Antibody Fv mutants against an HMA domain-containing protein

The target was an HMA domain-containing protein from the Bacteroidota/Chlorobiota group.

Target sequence: MEVFVFKTNIYRLNHLEKLKPVINNHKGIQAWSVDLQDIDKVLRVEAELSSPAEIIHLVNKAGFYCEELPD

Starting heavy (HC) and light (LC) chains, each numbered sequentially: VH: QVQLVQSGGGLVKPGGSLRLSCAASGFTDNYNPMSWIRQAPGKGLEWVSDIMQNGAEIEYADFVKGRLTISRDNVKNSMYLHMNSLRVEDTAVYYCARMEGHGLVWGQGTLVTVSA VL: EIVMTQSPGTLSLSPGETATLSCRASQMLINKLFAWYQQRRGQAPRLLIYGASKRATDTPDRFRGSGSGTDFILTISRLEPEDFAVYYCQYLSYNSYTFGQGTKLEIK

Computed backbone of the complex, before any changes:
Amino acid sequence: MEVFVFKTNIYRLNHLEKLKPVINNHKGIQAWSVDLQDIDKVLRVEAELSSPAEIIHLVNKAGFYCEELPD
Amino acid sequence: QVQLVQSGGGLVKPGGSLRLSCAASGFTDNYNPMSWIRQAPGKGLEWVSDIMQNGAEIEYADFVKGRLTISRDNVKNSMYLHMNSLRVEDTAVYYCARMEGHGLVWGQGTLVTVSA
Amino acid sequence: EIVMTQSPGTLSLSPGETATLSCRASQMLINKLFAWYQQRRGQAPRLLIYGASKRATDTPDRFRGSGSGTDFILTISRLEPEDFAVYYCQYLSYNSYTFGQGTKLEIK
């Protein structure tokens, strides 16, 4: 289980609803959340993945900006 | 700091068209969401529309009904509001705004007057 | 849909006094999505309070946000001349921005 954190531009509840089906259909992702109050709108993902690239692709496919944050 | 400079307002007759412009500067990223918010004379603030960085995620207020179209040009760092079929009740100061940190940074406002 | 109703509509006070502005929502709100904006005459609005209670950059400490759920309060202590303005509560609603109708704070 790896934890990945990303900067995003997800700032509204309906953005989360658009993201849900894209992320929730991925079997390697166990949990995720977005801190809408954070200045970076941080997306946190718990996943059985070797790299963040797949998550970035999913978020971009949903229409949102996504950049890995250094830990 | 981020600055938003607006242009393109004026006086038009009902049924007319205008294009509002908002030029943004003082930032390094093109992904921040941008918005149009309006204020009729002596009235409160009313949200009009939002646009995300790639233009694929756009939201409009119900009253827009296809008459107003938001667009964004990241090369020019600009956002536009294309206004068609204007009505007297569209008379307002139109603000562009950009999400920065915890809330909106606003432009100076552009007056649109729709009058016969 | 969410409706936010501000009270009073107009509040008349003198410099040095304390202003209390109310915003009531038609349903339970998430505090982190709630904000207060100030609009001085002839100017664009500016962010004062975010997350219901946190002061934005450059917001003086005499501005205090409080409340939760359906009832939110903006308190302005030791009113200064530049504080006489219109104040809006704002919520990041599901797919929109919702604003209250505004409270005008004017010199008595």
């Amino acid at each position: 289980m790896e934890v990945f954190v990303f900067k995003t531009n997800i700032y509204r509840l309906n953005h989360l609803e658009k993201l849900k089906p894209v992320i929730n259909n991925h079997k390697g992702i166990q949990a995720w959340s977005v801190d809408l109050q954070d200045i970076d709108k941080v997306l946190r993902v718990e996943a059985e993945l070797s790299s963040p690239a797949e998550i970035i692709h999913l978020v971009n496919k949903a229409g949102f900006y996504c950049e890995e944050l250094p830990d | 700091q981020v600055q938003l400079v607006q242009s393109g307002g004026g006086l038009v007759k009902p049924g007319g068209s205008l294009r509002l412009s908002c030029a943004a500067s003082g930032f390094t990223d093109n992904y921040n969401p941008m918005s149009w918010i309006r204020q009729a004379p002596g009235k409160g603030l009313e949200w009009v529309s939002d646009i995300m960085q790639n233009g694929a995620e756009i939201e409009y207020a119900d009253f827009v009904k296809g008459r107003l179209t938001i667009s964004r040009d990241n090369v020019k760092n600009s956002m536009y509001l294309h206004m068609n079929s204007l009505r007297v009740e569209d008379t307002a100061v139109y603000y562009c705004a950009r999400m920065e940190g915890h809330g909106l940074v606003w432009g100076q406002g552009t007056l649109v007057t729709v009058s016969a | 849909e969410i409706v936010m109703t501000q009270s009073p509509g107009t509040l008349s006070l003198s410099p040095g006094e304390t202003a209390t502005l109310s915003c009531r929502a038609s349903q339970m709100l998430i505090n982190k999505l709630f904000a207060w904006y100030q609009q001085r005459r002839g100017q664009a609005p500016r962010l004062l309070i975010y997350g219901a209670s946190k002061r934005a950059t450059d917001t003086p400490d005499r501005f205090r946000g409080s409340g939760s759920g359906t009832d939110f309060i903006l308190t302005i202590s030791r009113l200064e001349p530049e504080d006489f303005a219109v104040y809006y509560c704002q919520y990041l609603s599901y797919n929109s921005y919702t604003f209250g109708q505004g409270t005008k704070l004017e010199i008595k």

All structures and effects on binding described here were predicted by computer, not measured at the bench.

HC Tyr31Leu/Gly101Ala ranked far lower than the starting design, which served as the reference. HC Tyr31, in CDR-H1, had rested against target Lys7 and Tyr65 and hydrogen-bonded to Lys7 and, through its backbone, Asn9. The backbone of HC Gly101, in CDR-H3, had bonded to target Lys41. The mutant could not be placed reliably, and neither mutation could be blamed alone.

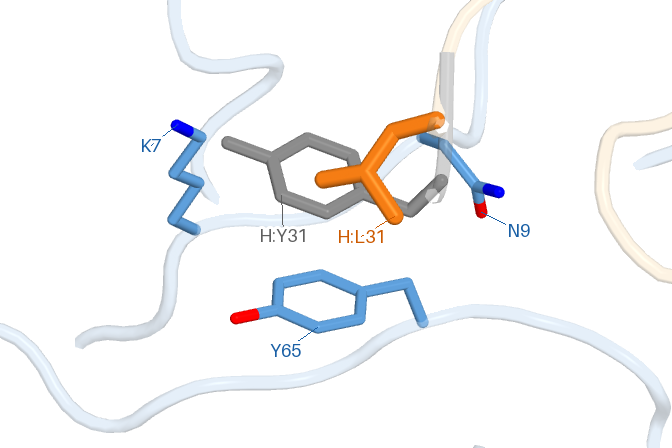
HC Tyr31Leu, with the old side chain in gray, the new one in orange, and target Lys7, Asn9 and Tyr65 in blue. These views use one predicted model apiece and draw its polar contacts as dashes; some don't hold up in repeat predictions, and the text doesn't count them.

The calculation disfavored HC Pro33Ile/Glu59Ile. In CDR-H1, HC Pro33 had touched target Asn9 and Tyr11, whereas isoleucine met Tyr11, His15 and Phe64. In CDR-H2, HC Ile59 could not replace glutamate's hydrogen bond to target Asn14 or its salt bridge to Lys18. The bond from HC Asp50 to target Tyr11 also disappeared, so polar losses may have outweighed the new packing.

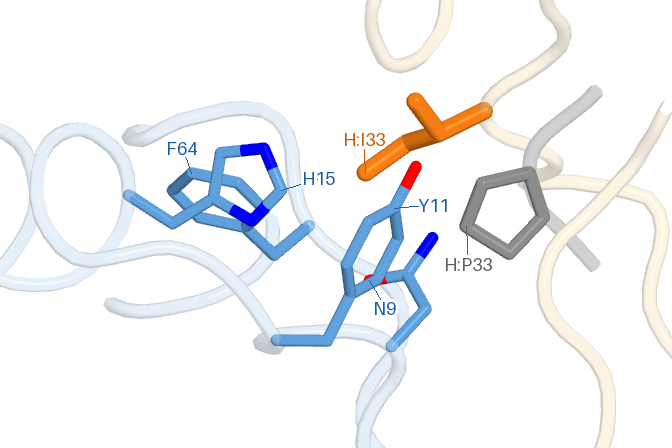
HC Pro33Ile beside target Asn9, Tyr11, His15 and Phe64.

HC Gln53Leu, in CDR-H2, was predicted to be harmful. Glutamine had hydrogen-bonded to target Asn9 and the backbone of Gly63, while leucine only grazed Asn9 and Tyr65. Leucine is similar in size but lacks the amide, which probably accounted for the drop.

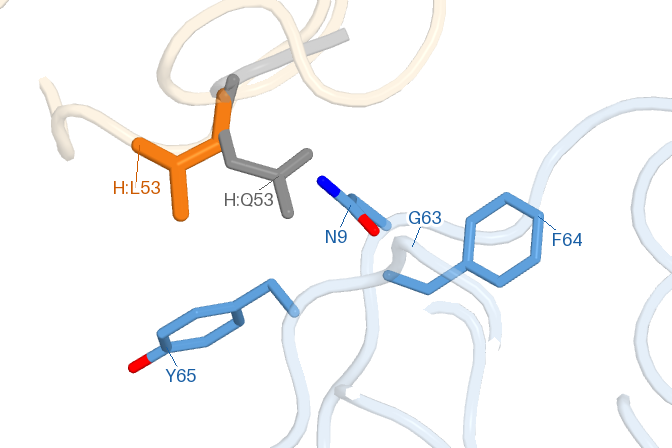
HC Gln53Leu with target Asn9, Gly63, Phe64 and Tyr65.

HC Asp50Ser/Gly101Lys was strongly disfavored. HC Asp50, in CDR-H2, had formed a hydrogen bond with target Tyr11 and a salt bridge with Arg12. Serine removed that negative charge, and lysine added a positive one near target Lys41. Either could have hurt, but there was no trustworthy model of the complex to inspect.

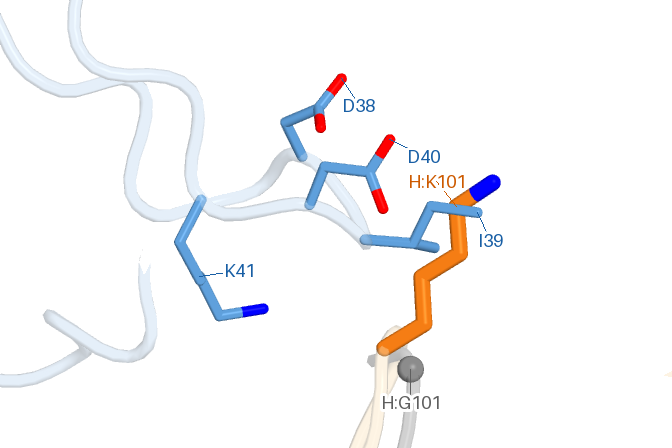
HC Gly101Lys laid onto the reference pose, near target Asp38, Ile39, Asp40 and Lys41.

HC Asn54Asp/LC Ser96Ala ranked lower. Neither residue at HC 54, in CDR-H2, held a steady contact. In CDR-L3, LC Ser96 had brushed target Arg12, and alanine made a backbone hydrogen bond to it. Elsewhere, LC Lys32 lost its salt bridge to target Asp35. These shifts did not clearly explain the result.

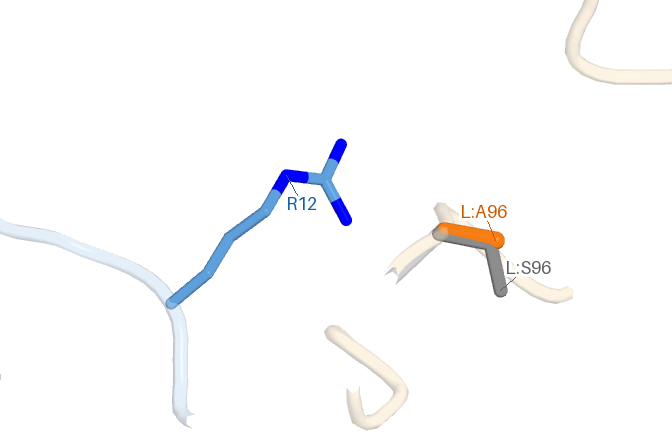
LC Ser96Ala next to target Arg12.

HC Tyr31Pro/LC Tyr94Phe was also disfavored. In CDR-L3, LC Phe94 preserved tyrosine's packing against target Leu13, Asn14 and Glu17 and its backbone bond to Asn14, so those contacts did not need the hydroxyl. HC Pro31 still reached target Asn9 and Tyr65 but not Lys7, and HC Gln53 lost its bond to target Gly63.

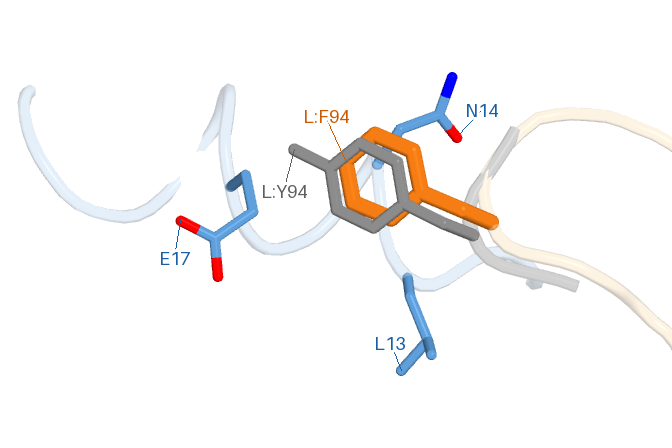
LC Tyr94Phe against target Leu13, Asn14 and Glu17.

On its own, HC Tyr31Pro ranked lower than the reference, so it could have accounted for the preceding result. Its placement on the target was uncertain. Proline removes the aromatic ring and restricts the backbone, and either change may have suited CDR-H1 poorly.

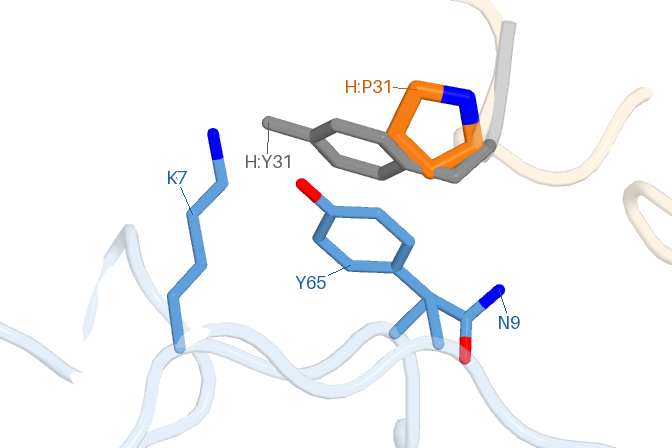
HC Tyr31Pro with target Lys7, Asn9 and Tyr65.

HC Gly101Asn/LC Ser93Gly was predicted to be harmful and gave no dependable pose. HC Gly101 had bonded to target Lys41, while LC Ser93, in CDR-L3, had only skimmed target Arg12. CDR-H3 may need glycine's small size or backbone freedom, although alanine, lysine and asparagine had each come with a second mutation.

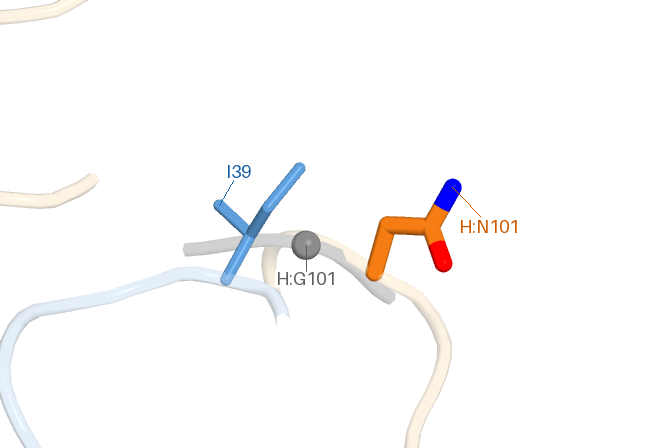
HC Gly101Asn near target Ile39.

The calculation strongly disfavored HC Pro33Tyr and settled on no clear binding arrangement. The compact proline had fitted against target Asn9 and Tyr11, where a large aromatic ring probably lacked room. Losing proline's hold on the loop shape may also have mattered.

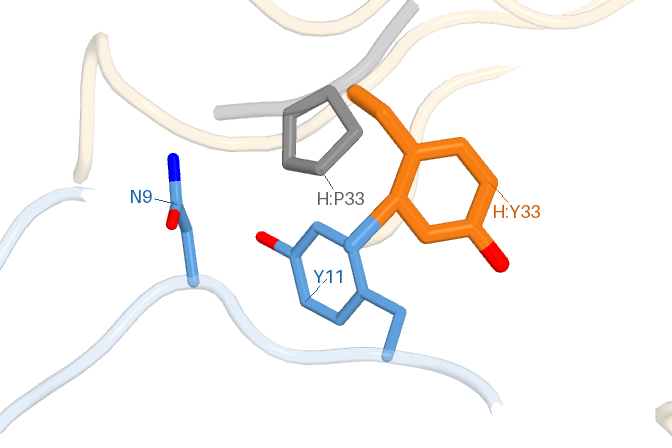
HC Pro33Tyr beside target Asn9 and Tyr11.

LC Ser93Tyr ranked far lower. Serine's marginal contact with target Arg12 did not explain so large an effect, and the mutant's contacts could not be assigned. The bulky ring may have distorted CDR-L3, where neighboring LC Leu92 and Tyr94 both lay against the target.

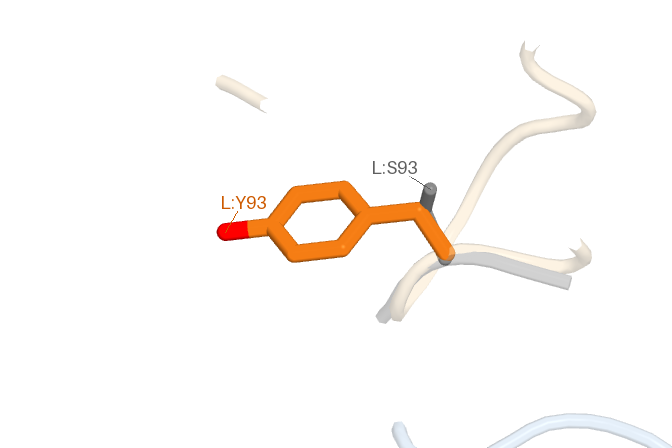
LC Ser93Tyr, with no target residue close enough to be drawn.

HC Met52Thr was predicted to be very harmful. This CDR-H2 methionine had nestled among target Asn9, Tyr11, His15 and Phe64. No reliable complex emerged with threonine, whose short, branched side chain presumably could not cover the same largely aromatic patch.

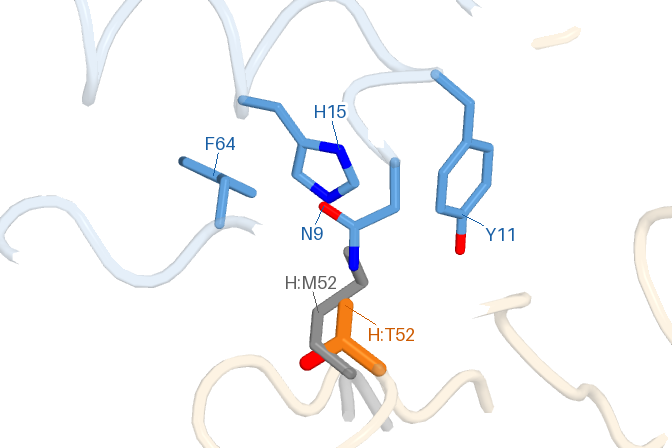
HC Met52Thr among target Asn9, Tyr11, His15 and Phe64.

LC Lys32Val, in CDR-L1, ranked higher and became the reference. Valine kept the packing against target Gln37 and gave up the salt bridge to Asp35. The contacts alone did not explain the gain, but an exposed salt bridge often contributes little, and a less flexible side chain may have been cheaper to hold in place.

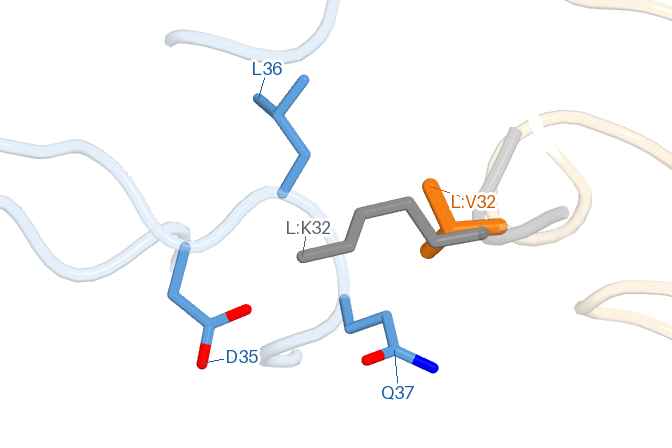
LC Lys32Val with target Asp35, Leu36 and Gln37.

Added to that design, LC Tyr97Trp was favored by the calculation and was carried forward. The CDR-L3 tyrosine had leaned on target Tyr11 and Arg12, whereas tryptophan both packed against Tyr11 and hydrogen-bonded to it. A broad ring with its own hydrogen-bond donor plausibly suited that partner. Other contacts appeared too, including HC Gln53 against target Phe64 and a salt bridge from HC Glu59 to target Lys18.

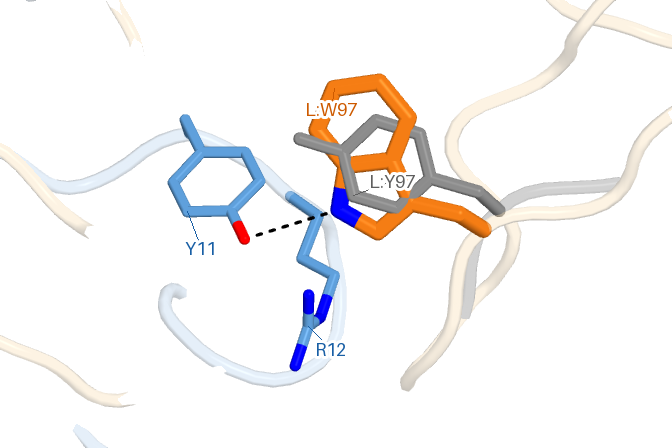
LC Tyr97Trp beside target Tyr11 and Arg12.

HC Met52Asn/Asn54His ranked far lower than the updated reference. HC Asn52 offered a hydrogen bond to target Asn9 in place of methionine's broad packing. HC His54 lost the bond to the target Gly63 backbone that asparagine made in this reference, and LC Trp97 lost its bond to target Tyr11. As with threonine, the result suggested a need for a long nonpolar side chain at HC 52, though histidine may have contributed.

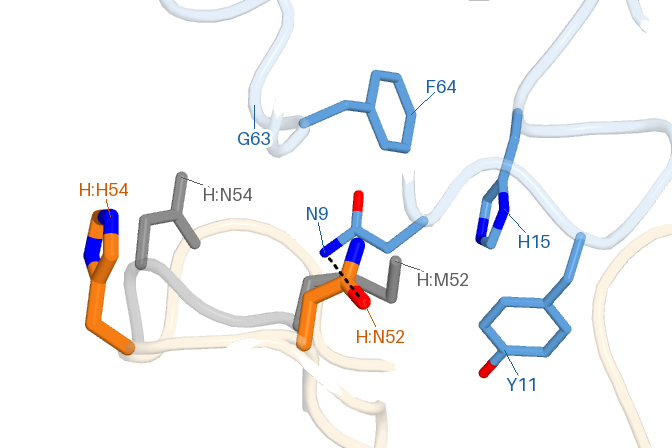
HC Met52Asn/Asn54His with target Asn9, Tyr11, His15, Gly63 and Phe64.

HC Gln53Leu, retried on the current reference, was again disfavored. Here glutamine had packed against target Phe64 and Tyr65 as well as bonding to Asn9 and Gly63. Leucine retained only a faint contact with target Asn9, strengthening the inference that this site needed a polar tip.

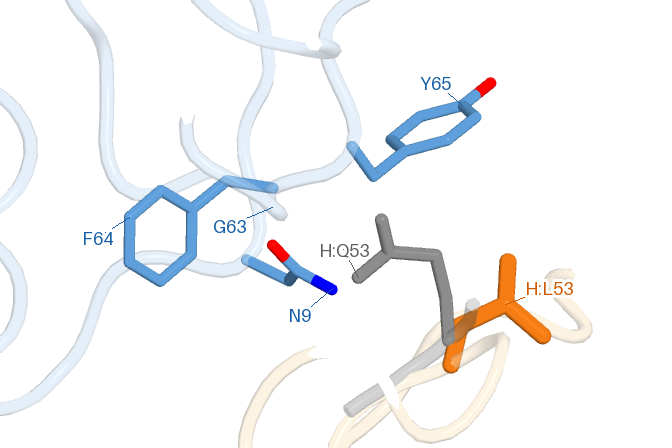
HC Gln53Leu near target Asn9, Gly63, Phe64 and Tyr65.

HC Asp29Phe/Glu57Ile was predicted to be helpful and became the reference. In CDR-H2, HC Ile57 exchanged glutamate's salt bridge to target Lys18 for packing against Lys18, Gly63 and Phe64. In CDR-H1, HC Asp29 had grazed target Lys7, and phenylalanine found no lasting partner. HC Gly101 regained its bond to target Lys41, while HC Tyr31 left target Lys7 and HC Met52 left target Tyr11. Covering more nonpolar surface was a plausible benefit, but the mutations were not tested separately.

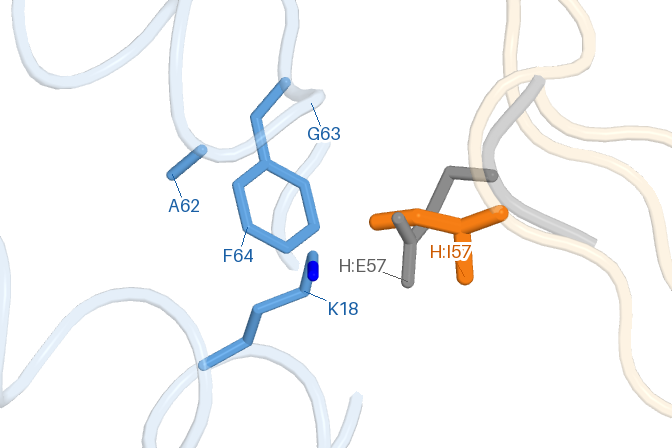
HC Glu57Ile with target Lys18, Ala62, Gly63 and Phe64.

The best design combined HC Asp29Phe/Glu57Ile with LC Lys32Val/Tyr97Trp. It ranked far higher than the start, and its interface was modelled with confidence.

Final sequences: VH: QVQLVQSGGGLVKPGGSLRLSCAASGFTFNYNPMSWIRQAPGKGLEWVSDIMQNGAIIEYADFVKGRLTISRDNVKNSMYLHMNSLRVEDTAVYYCARMEGHGLVWGQGTLVTVSA VL: EIVMTQSPGTLSLSPGETATLSCRASQMLINVLFAWYQQRRGQAPRLLIYGASKRATDTPDRFRGSGSGTDFILTISRLEPEDFAVYYCQYLSYNSWTFGQGTKLEIK

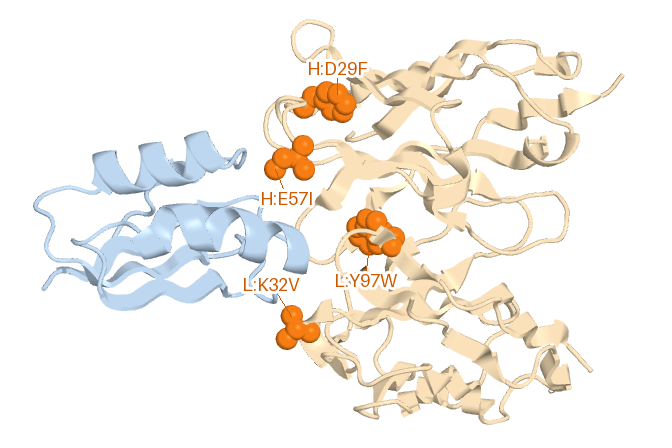
The final complex, with the target in pale blue, the binder in pale orange and the mutated side chains as orange spheres.

Overall, the predictions favored a binder that surrounded target Tyr11, using compact proline at HC 33, acidic aspartate at HC 50 and a hydrogen-bonding aromatic ring at LC 97. Around target Asn9 and Phe64, they preferred long, nonpolar methionine at HC 52 and glutamine's amide at HC 53, with isoleucine at HC 57 favored in company with HC Phe29. Tyrosine at HC 31 covered target Tyr65, an aromatic ring at LC 94 lay along the target helix at Leu13 to Glu17, and valine at LC 32 was preferred to lysine beside target Gln37.

The calculation argued against tyrosine's bulk at HC 33 or LC 93, short polar residues at HC 52, leucine at HC 53 and proline at HC 31. On the weaker evidence of paired mutations, it also favored keeping HC Asp50, Glu59 and Gly101. Salt bridges did not all need preserving, since those from LC 32 and HC 57 were given up in designs that ranked higher.